Interviewer: Which surface of the target does this nanobody cover?

Designer: Mostly strands and neighbouring loops of a DUF2007 domain-containing protein from unclassified Bacillota, where aromatic side chains lie among charged ones. Every structure and binding outcome here comes from computation, and none is measured.

Interviewer: The target sequence is: MFYCENCYLLNEENTCAFCGSRLTRGPKMDDYCFIGNKCSPWAEMYHGILKDDHIPVIIRQWSPRTAAYTGEVGTRTDFFVPYSELDHARQLEQALMDSSFEQPD

The starting nanobody is: QVQLVESGGGLVQPGGSLRLSCAASGSIARIYEMGWYRQAPGEQRESVASMRSYGDTSYADSVKGRFTISRDNAKNTVALQMNSLKPEDTAVYYCHAFRIWGELGAEYWGQGTQVTVSS

Backbone model:
């Protein structure tokens, strides 16, 4: 398992699948890992859940398009957590998805 | 401790093209996002284009189809190809970068390069 410092990603091989950088080390417990993005309202809900569980989290918001008149359109929130919290953050994500997914008819 | 240096600004006629370039130097590990903002006199700074390490891009609607952002993650450089320039594109263009440093998100700004579109 290797860690790409440029992409904040774990890779099984020593070359980052995204940026092509040669990877020389594995992840450290305090390396921040990108765990995906979410749109509203799941972005705000997930962020709150992580903070309530005291998981260190850094977010970065961006939009594929920004309109000068109407502001941000389709805002996405990228989430980064330390490698030490990665499994925990994934469990909380799954719990959010399960609770948001009402049983269909 | 990231320094961003822009180049490529100047005076151009409407319909013309310019290519802006930005290089990051100093402690440049872990730069996740690089991009361009602009500010015209009396206006707020606005996002023009940005690119994340995964290649996802953002463009202001006013420049989409005319401007193209590109990035060399290994060299931590970003460029903005600006085609079909209009007088309303006149502004100071700032290079911008974002990374995680320690346990904080950090943003860095260049000094800016002037782009003037006038006949």
């Amino acid at each position: 398992m290797f860690y790409c410092e440029n992409c904040y990603l774990l890779n099984e091989e020593n070359t980052c699948a995204f940026c092509g950088s040669r990877l020389t080390r594995g992840p450290k417990m305090d390396d921040y890992c990108f765990i995906g993005n979410k749109c509203s309202p799941w972005a705000e809900m997930y962020h709150g859940i992580l903070k309530d569980d005291h998981i260190p989290v850094i977010i970065r918001q961006w939009s594929p398009r920004t309109a000068a008149y109407t502001g941000e359109v389709g805002t996405r929130t990228d989430f980064f957590v330390p490698y030490s919290e990665l499994d925990h953050a994934r469990q909380l994500e799954q719990a959010l998805m399960d609770s948001s997914f009402e049983q269909p008819d | 401790q990231v320094q961003l240096v822009e180049s490529g600004g100047g005076l151009v006629q409407p319909g013309g093209s310019l290519r802006l370039s930005c290089a990051a130097s100093g402690s440049i590990a872990r730069i996740y996002e690089m991009g361009w903002y602009r500010q015209a006199p009396g206006e707020q700074r606005e996002s023009v284009a940005s690119m994340r390490s995964y290649g996802d891009t953002s463009y202001a609607d006013s420049v989409k189809g005319r401007f193209t952002i590109s990035r060399d993650n290994a060299k931590n450089t970003v460029a903005l190809q600006m085609n079909s320039l209009k007088p309303e594109d006149t502004a100071v263009y700032y290079c911008h970068a974002f990374r995680i440093w320690g346990e904080l998100g950090a943003e860095y700004w260049g000094q800016g390069t002037q782009v003037t579109v006038s006949s």

Numbering is sequential along each chain, without an antibody scheme. Each round mutates the parent sequence, the best binder so far, and is compared with it. What happens with R52->Y and D56->Y in CDR2?

Designer: Predicted binding is greatly reduced. Binder R52 lies against target W62, which D56 only grazes. The variant has no reliable pose, so why the tyrosines fare badly is unclear. The parent sequence stays, as after any loss.

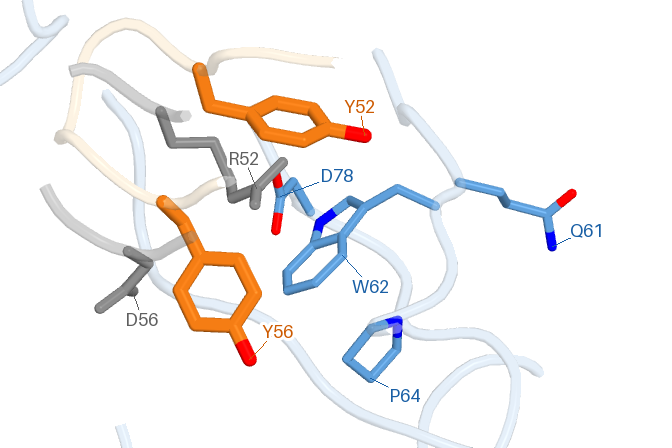
R52->Y and D56->Y near target W62 and D78, with old side chains gray, new ones orange and target residues blue. The close-ups each come from a single predicted structure, whose polar contacts are dashed; the description keeps to bonds found in a majority of the models.

Interviewer: And F98->V with I100->T in CDR3?

Designer: Computed binding goes down sharply, leaving no dependable pose. Binder F98 rests against target R60, while I100 nestles among target Y8, Y32, I58 and F80, its backbone hydrogen-bonding to Y8. Smaller side chains probably cover this largely hydrophobic surface less well.

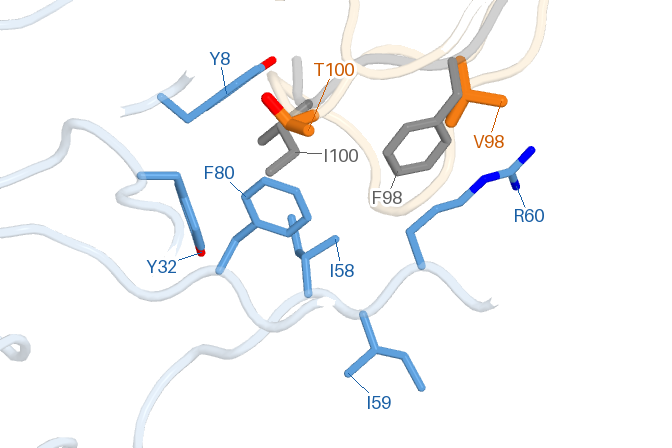
F98->V and I100->T laid onto the parent's pose, near target Y8, Y32, I58, R60 and F80.

Interviewer: What about E33->L in CDR1 with G102->S in CDR3?

Designer: The modelled interface deteriorates badly, and placement becomes uncertain. Leucine cannot keep binder E33's salt bridge to target R60. Binder G102 only brushes target Y32, but serine could restrict the loop.

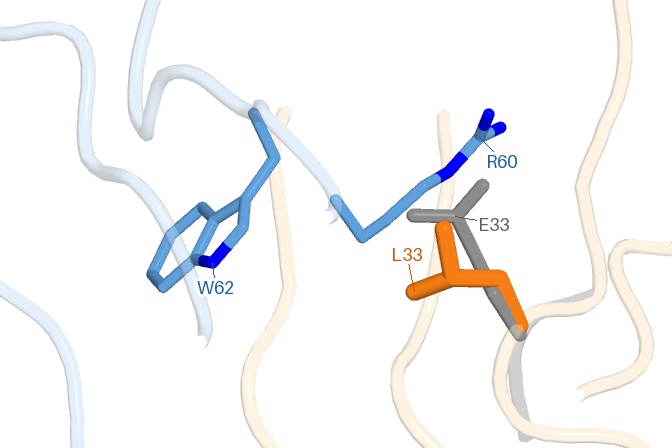
E33->L overlaid on the parent's pose, beside target R60 and W62.

Interviewer: Next, Y54->V and S58->Y in CDR2?

Designer: Predicted affinity increases, and both mutations enter the parent sequence. Binder position 54 keeps target F18 and trades F34 for C7. Position 58 exchanges a hydrogen bond to target S63's backbone for contact with W62 and R76, plausible partners for a ring. Binder R52 leaves target W62 and forms a salt bridge with D78, while binder Y37 and S50 gain hydrogen bonds to target R60 and W62, respectively. The benefit may come from this wider rearrangement.

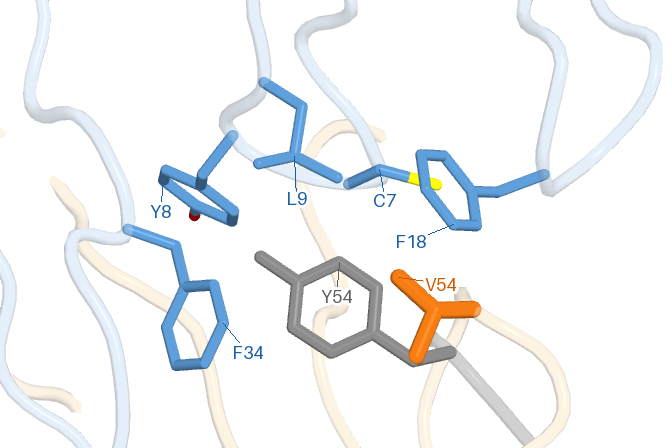
Y54->V beside target C7, F18 and F34.

Interviewer: How do I31->T in CDR1 and E107->D in CDR3 fare?

Designer: This is a much poorer predicted binder, with no trustworthy pose. Binder I31 hardly reaches target N6, but E107 forms a salt bridge with target R60. Aspartate keeps the charge yet may be too short.

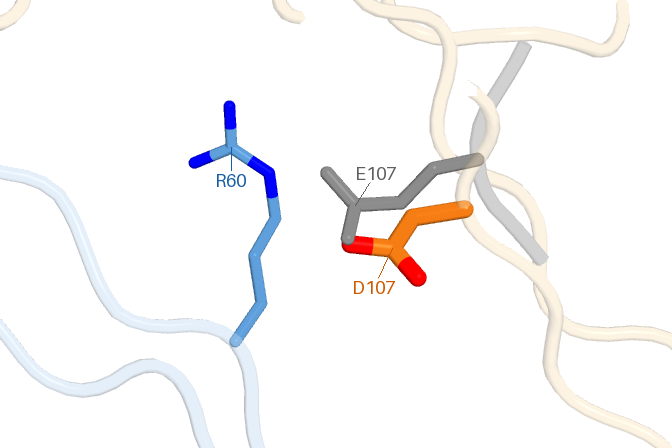
E107->D beside target R60.

Interviewer: And Y32->F in CDR1 with V54->D?

Designer: Predicted binding is improved, so both carry forward. Without its hydroxyl, binder residue 32 loses its hydrogen bond to target D78, keeps Y8 and F80, and adds C7 and F34. A nonpolar ring plausibly suits that pocket, though its effect isn't isolated. Binder D54 retains only target F18. Binder R52 gains target F34, and binder S50 loses its hydrogen bond to target W62.

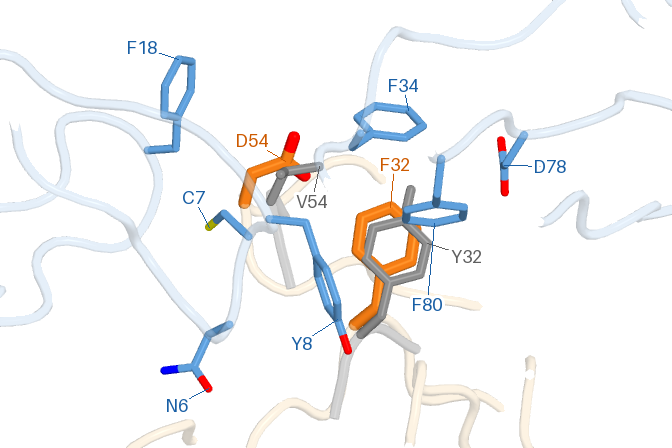
Y32->F and V54->D among target C7, Y8, F18, F34, D78 and F80.

Interviewer: What follows from S53->N and Y58->F in CDR2?

Designer: Computed binding goes down. Binder N53 preserves serine's hydrogen bond to target N6's backbone but loses C7, perhaps fitting less snugly. Binder F58 touches target W62 and R76, so its contacts don't explain the decline.

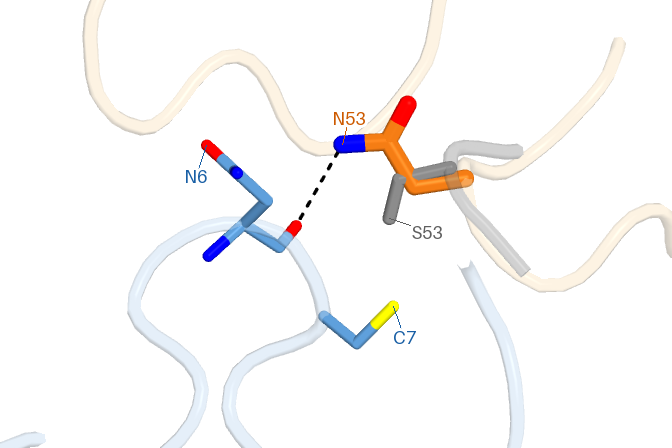
S53->N beside target N6 and C7.

Interviewer: Then D56->W with E103->L in CDR3?

Designer: Predicted affinity decreases steeply, and no pose is convincing. Binder D56 skims target R76, and E103 leans on target Y32. Both mutations replace an acid with a hydrophobic group, possibly unwelcome at the interface's edge.

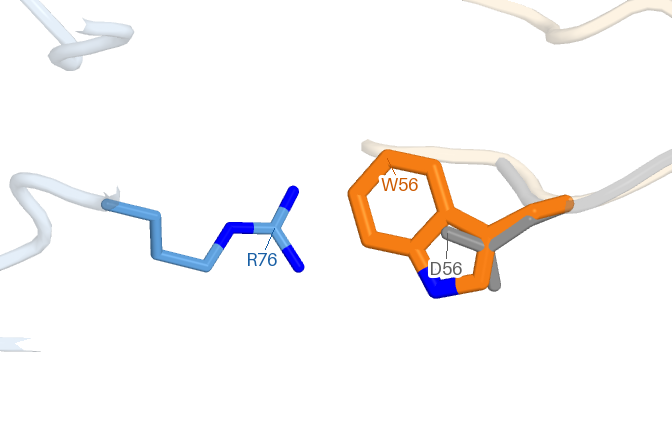
D56->W laid onto the parent's pose, near target R76.

Interviewer: What about H96->F and F98->Y in CDR3?

Designer: The modelled interface deteriorates severely, with no settled pose. Binder H96 scarcely meets target R60, while F98 sits against R60 and F80. An added hydroxyl might be hard to accommodate there, but either mutation could be responsible.

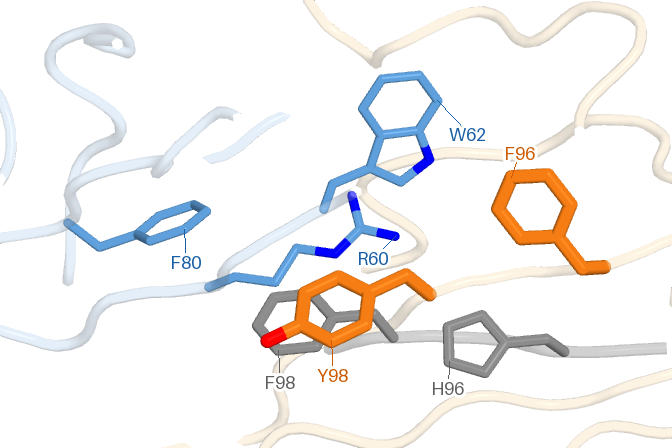
H96->F and F98->Y near target R60, W62 and F80.

Interviewer: And S50->Y with R52->L in CDR2?

Designer: Predicted binding is heavily reduced, and the pose is unresolved. Binder S50 lightly touches target W62, where tyrosine may crowd the fit. Binder R52 contacts target F34, and leucine lacks its reach and charge.

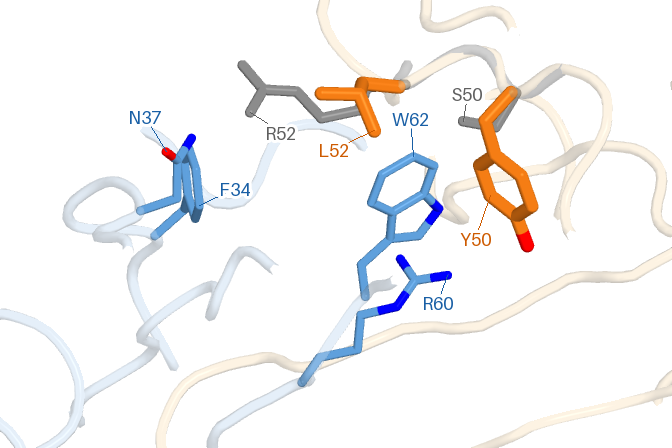
S50->Y and R52->L overlaid on the parent's pose, near target F34, N37, R60 and W62.

Interviewer: How about F98->Q and E103->K?

Designer: Computed binding goes far down, without a credible pose. Glutamine removes the ring lying against target R60 and F80, and lysine reverses the charge beside target Y32. Either could hurt.

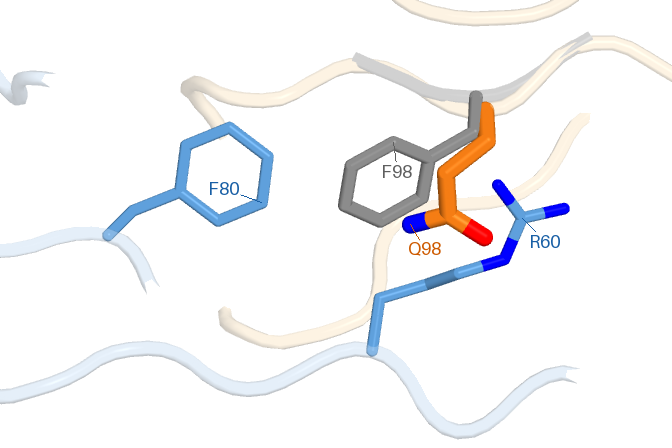
F98->Q laid onto the parent's pose, beside target R60 and F80.

Interviewer: What do I31->N and E103->Y do?

Designer: They make a far poorer predicted binder that cannot be placed reliably. Binder I31's marginal contact with target N6 and E103's contact with target Y32 offer little explanation. Isoleucine might help shape CDR1.

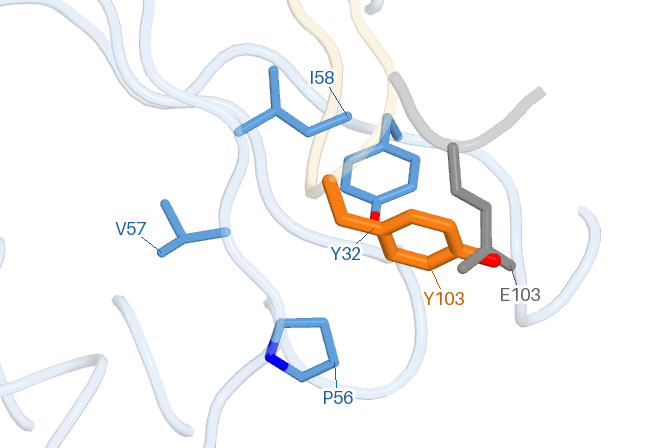
E103->Y overlaid on the parent's pose, near target Y32, P56 and I58.

Interviewer: And F32->L with R52->L?

Designer: Predicted affinity decreases greatly, leaving the pose in doubt. Binder F32 fills the space among target C7, Y8, F34 and F80, and R52 also meets F34. Two leucines may leave this patch underfilled.

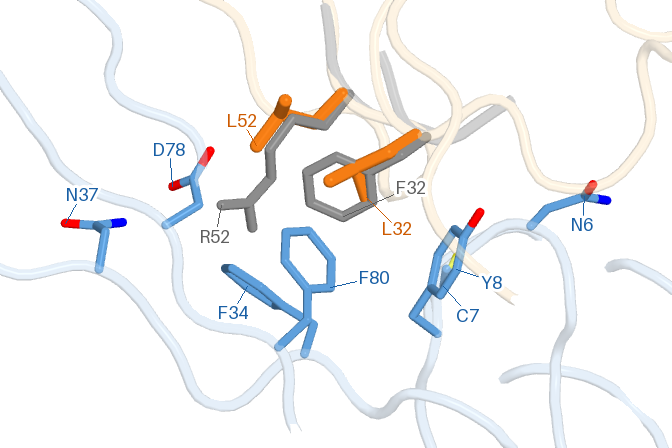
F32->L and R52->L laid onto the parent's pose, near target C7, Y8, F34 and F80.

Interviewer: What about F32->Y with R52->Y?

Designer: Predicted binding is strongly reduced. Binder Y32 hydrogen-bonds to target R76 and D78 but gives up C7 and F34, and binder Y52 moves from target F34 to R76. The new hydrogen bonds apparently don't compensate for the lost nonpolar contact or the missing arginine.

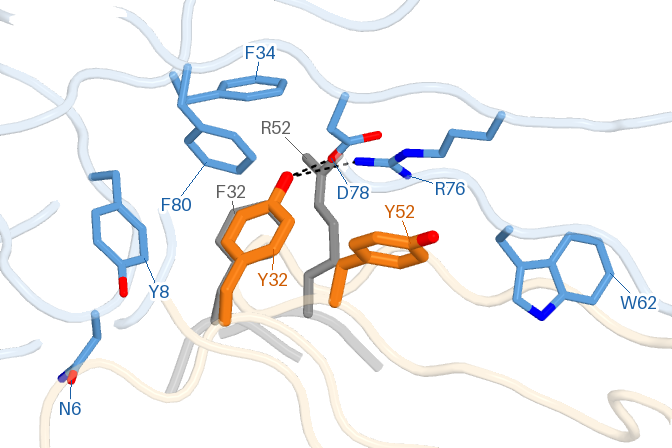
F32->Y and R52->Y near target Y8, F34, R76, D78 and F80.

Interviewer: Next, D54->F and Y58->T?

Designer: The modelled interface improves, giving a new parent sequence. Binder F54 reaches target C7 and F34 as well as F18, a hydrophobic group that should suit phenylalanine. Binder T58 keeps target W62 and hydrogen-bonds to R76. Framework E43 gains a salt bridge to target R65, although binder R52 leaves target F34 and binder E33 nears the like-charged target D78. Neither mutation can take sole credit.

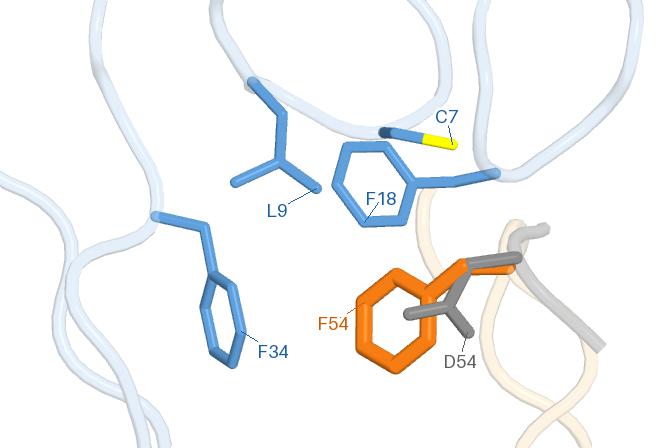
D54->F beside target C7, L9, F18 and F34.

Interviewer: And F32->M with F54->W?

Designer: Computed binding goes down substantially. Binder M32 holds target Y8 and F80 but loses C7 and F34, while W54 keeps phenylalanine's partners. Salt bridges from binder E33 to target R76 and binder E43 to target R65 also disappear. Methionine may fill the pocket poorly, or tryptophan's bulk may shift the binder.

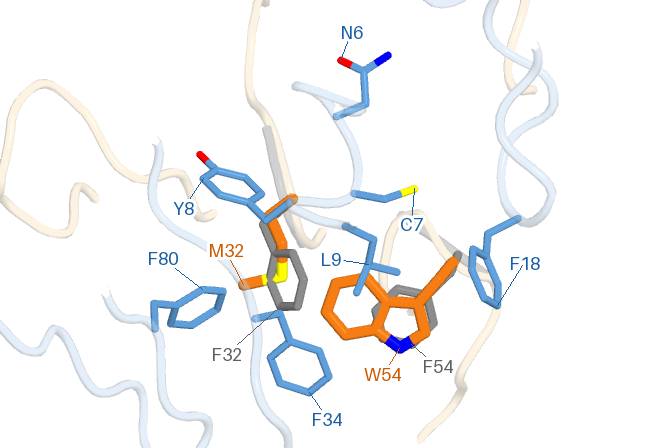
F32->M and F54->W among target C7, Y8, F18, F34 and F80.

Interviewer: What happens with R52->N and E107->M?

Designer: Predicted affinity decreases markedly. Binder R52 hydrogen-bonds to target N37 and pairs with D78, despite the positive R76 nearby; asparagine makes no lasting contact. Binder M107 touches target R60 but cannot form a salt bridge. Framework bonds to target R60 and R65 go too. Lost charge pairing is a likely cause.

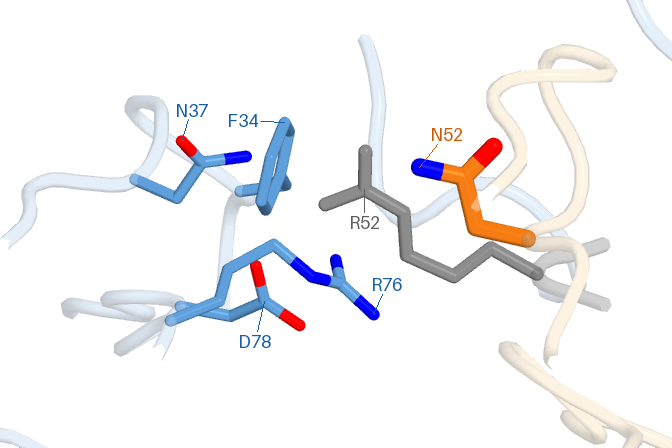
R52->N near target N37, R76 and D78.

Interviewer: How do T58->W and F98->E fare?

Designer: The result is a much poorer predicted binder, its placement uncertain. Tryptophan removes the hydroxyl that bonds to target R76. Glutamate could in principle pair with target R60, but sacrifices the ring against R60 and F80.

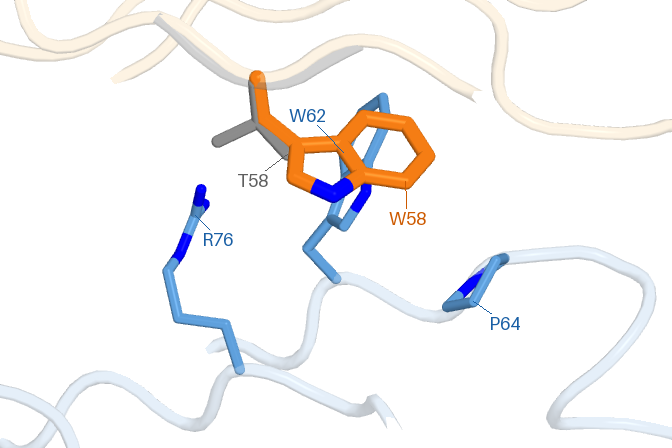
T58->W overlaid on the parent's pose, near target W62, P64 and R76.

Interviewer: And E33->L with R52->S?

Designer: Predicted binding is reduced. Binder L33 still touches target R60 but forfeits salt bridges to R60 and R76, and binder S52 has no stable partner. Framework contacts with target R65 also vanish. Removing the repulsion between binder E33 and target D78 seemingly doesn't repay these losses.

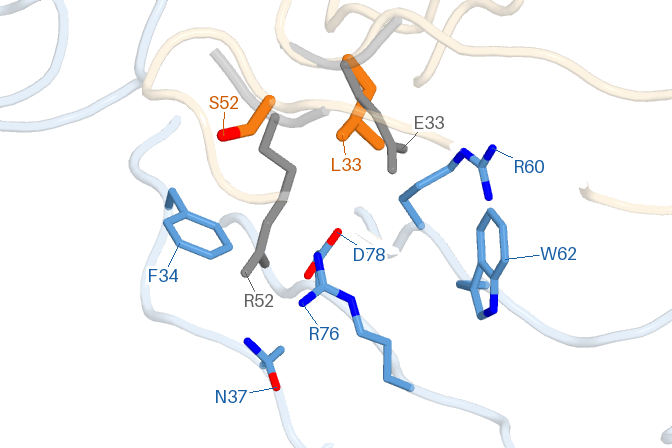
E33->L and R52->S near target N37, R60, R76 and D78.

Interviewer: Which design comes out best overall?

Designer: The one from round 15, carrying Y32->F, Y54->F and S58->T. It is a far better predicted binder than the start, with a confidently modelled interface.

Its sequence is: QVQLVESGGGLVQPGGSLRLSCAASGSIARIFEMGWYRQAPGEQRESVASMRSFGDTTYADSVKGRFTISRDNAKNTVALQMNSLKPEDTAVYYCHAFRIWGELGAEYWGQGTQVTVSS

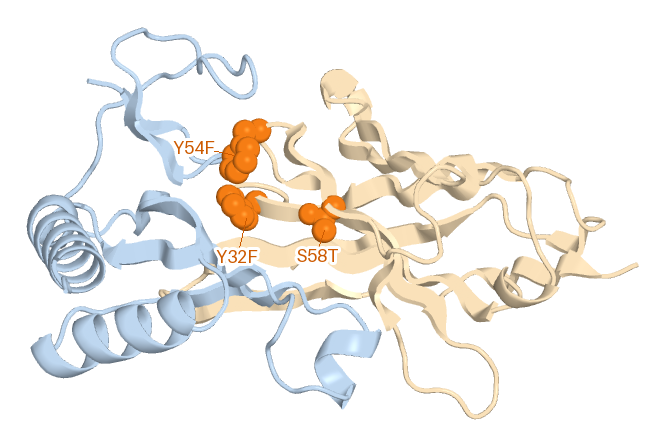
The final complex, target pale blue and binder pale orange, with side chains differing from the start as orange spheres.

Interviewer: What does this target want from a binder?

Designer: The predictions favor phenylalanine at binder positions 32, 54 and 98, with isoleucine at 100, covering the target's nonpolar surface around Y8, F18, F34 and F80. Around these, they favor glutamates at binder 33 and 107 for target R60, and at 43 for target R65. They also favor arginine at 52 for target D78 and N37, and small hydroxyl side chains at 53 and 58 for target N6 and R76.

Binder positions 54 and 58 accept several kinds of side chain, whereas every variant replacing R52, F98, E33, E103 or E107 fares worse. Mutations always come in pairs, so individual roles remain inferences. Still, the predictions argue against removing the salt bridges, shrinking the hydrophobic side chains at 32, 98 and 100, or adding bulky rings at lightly contacting positions such as 50 and 56.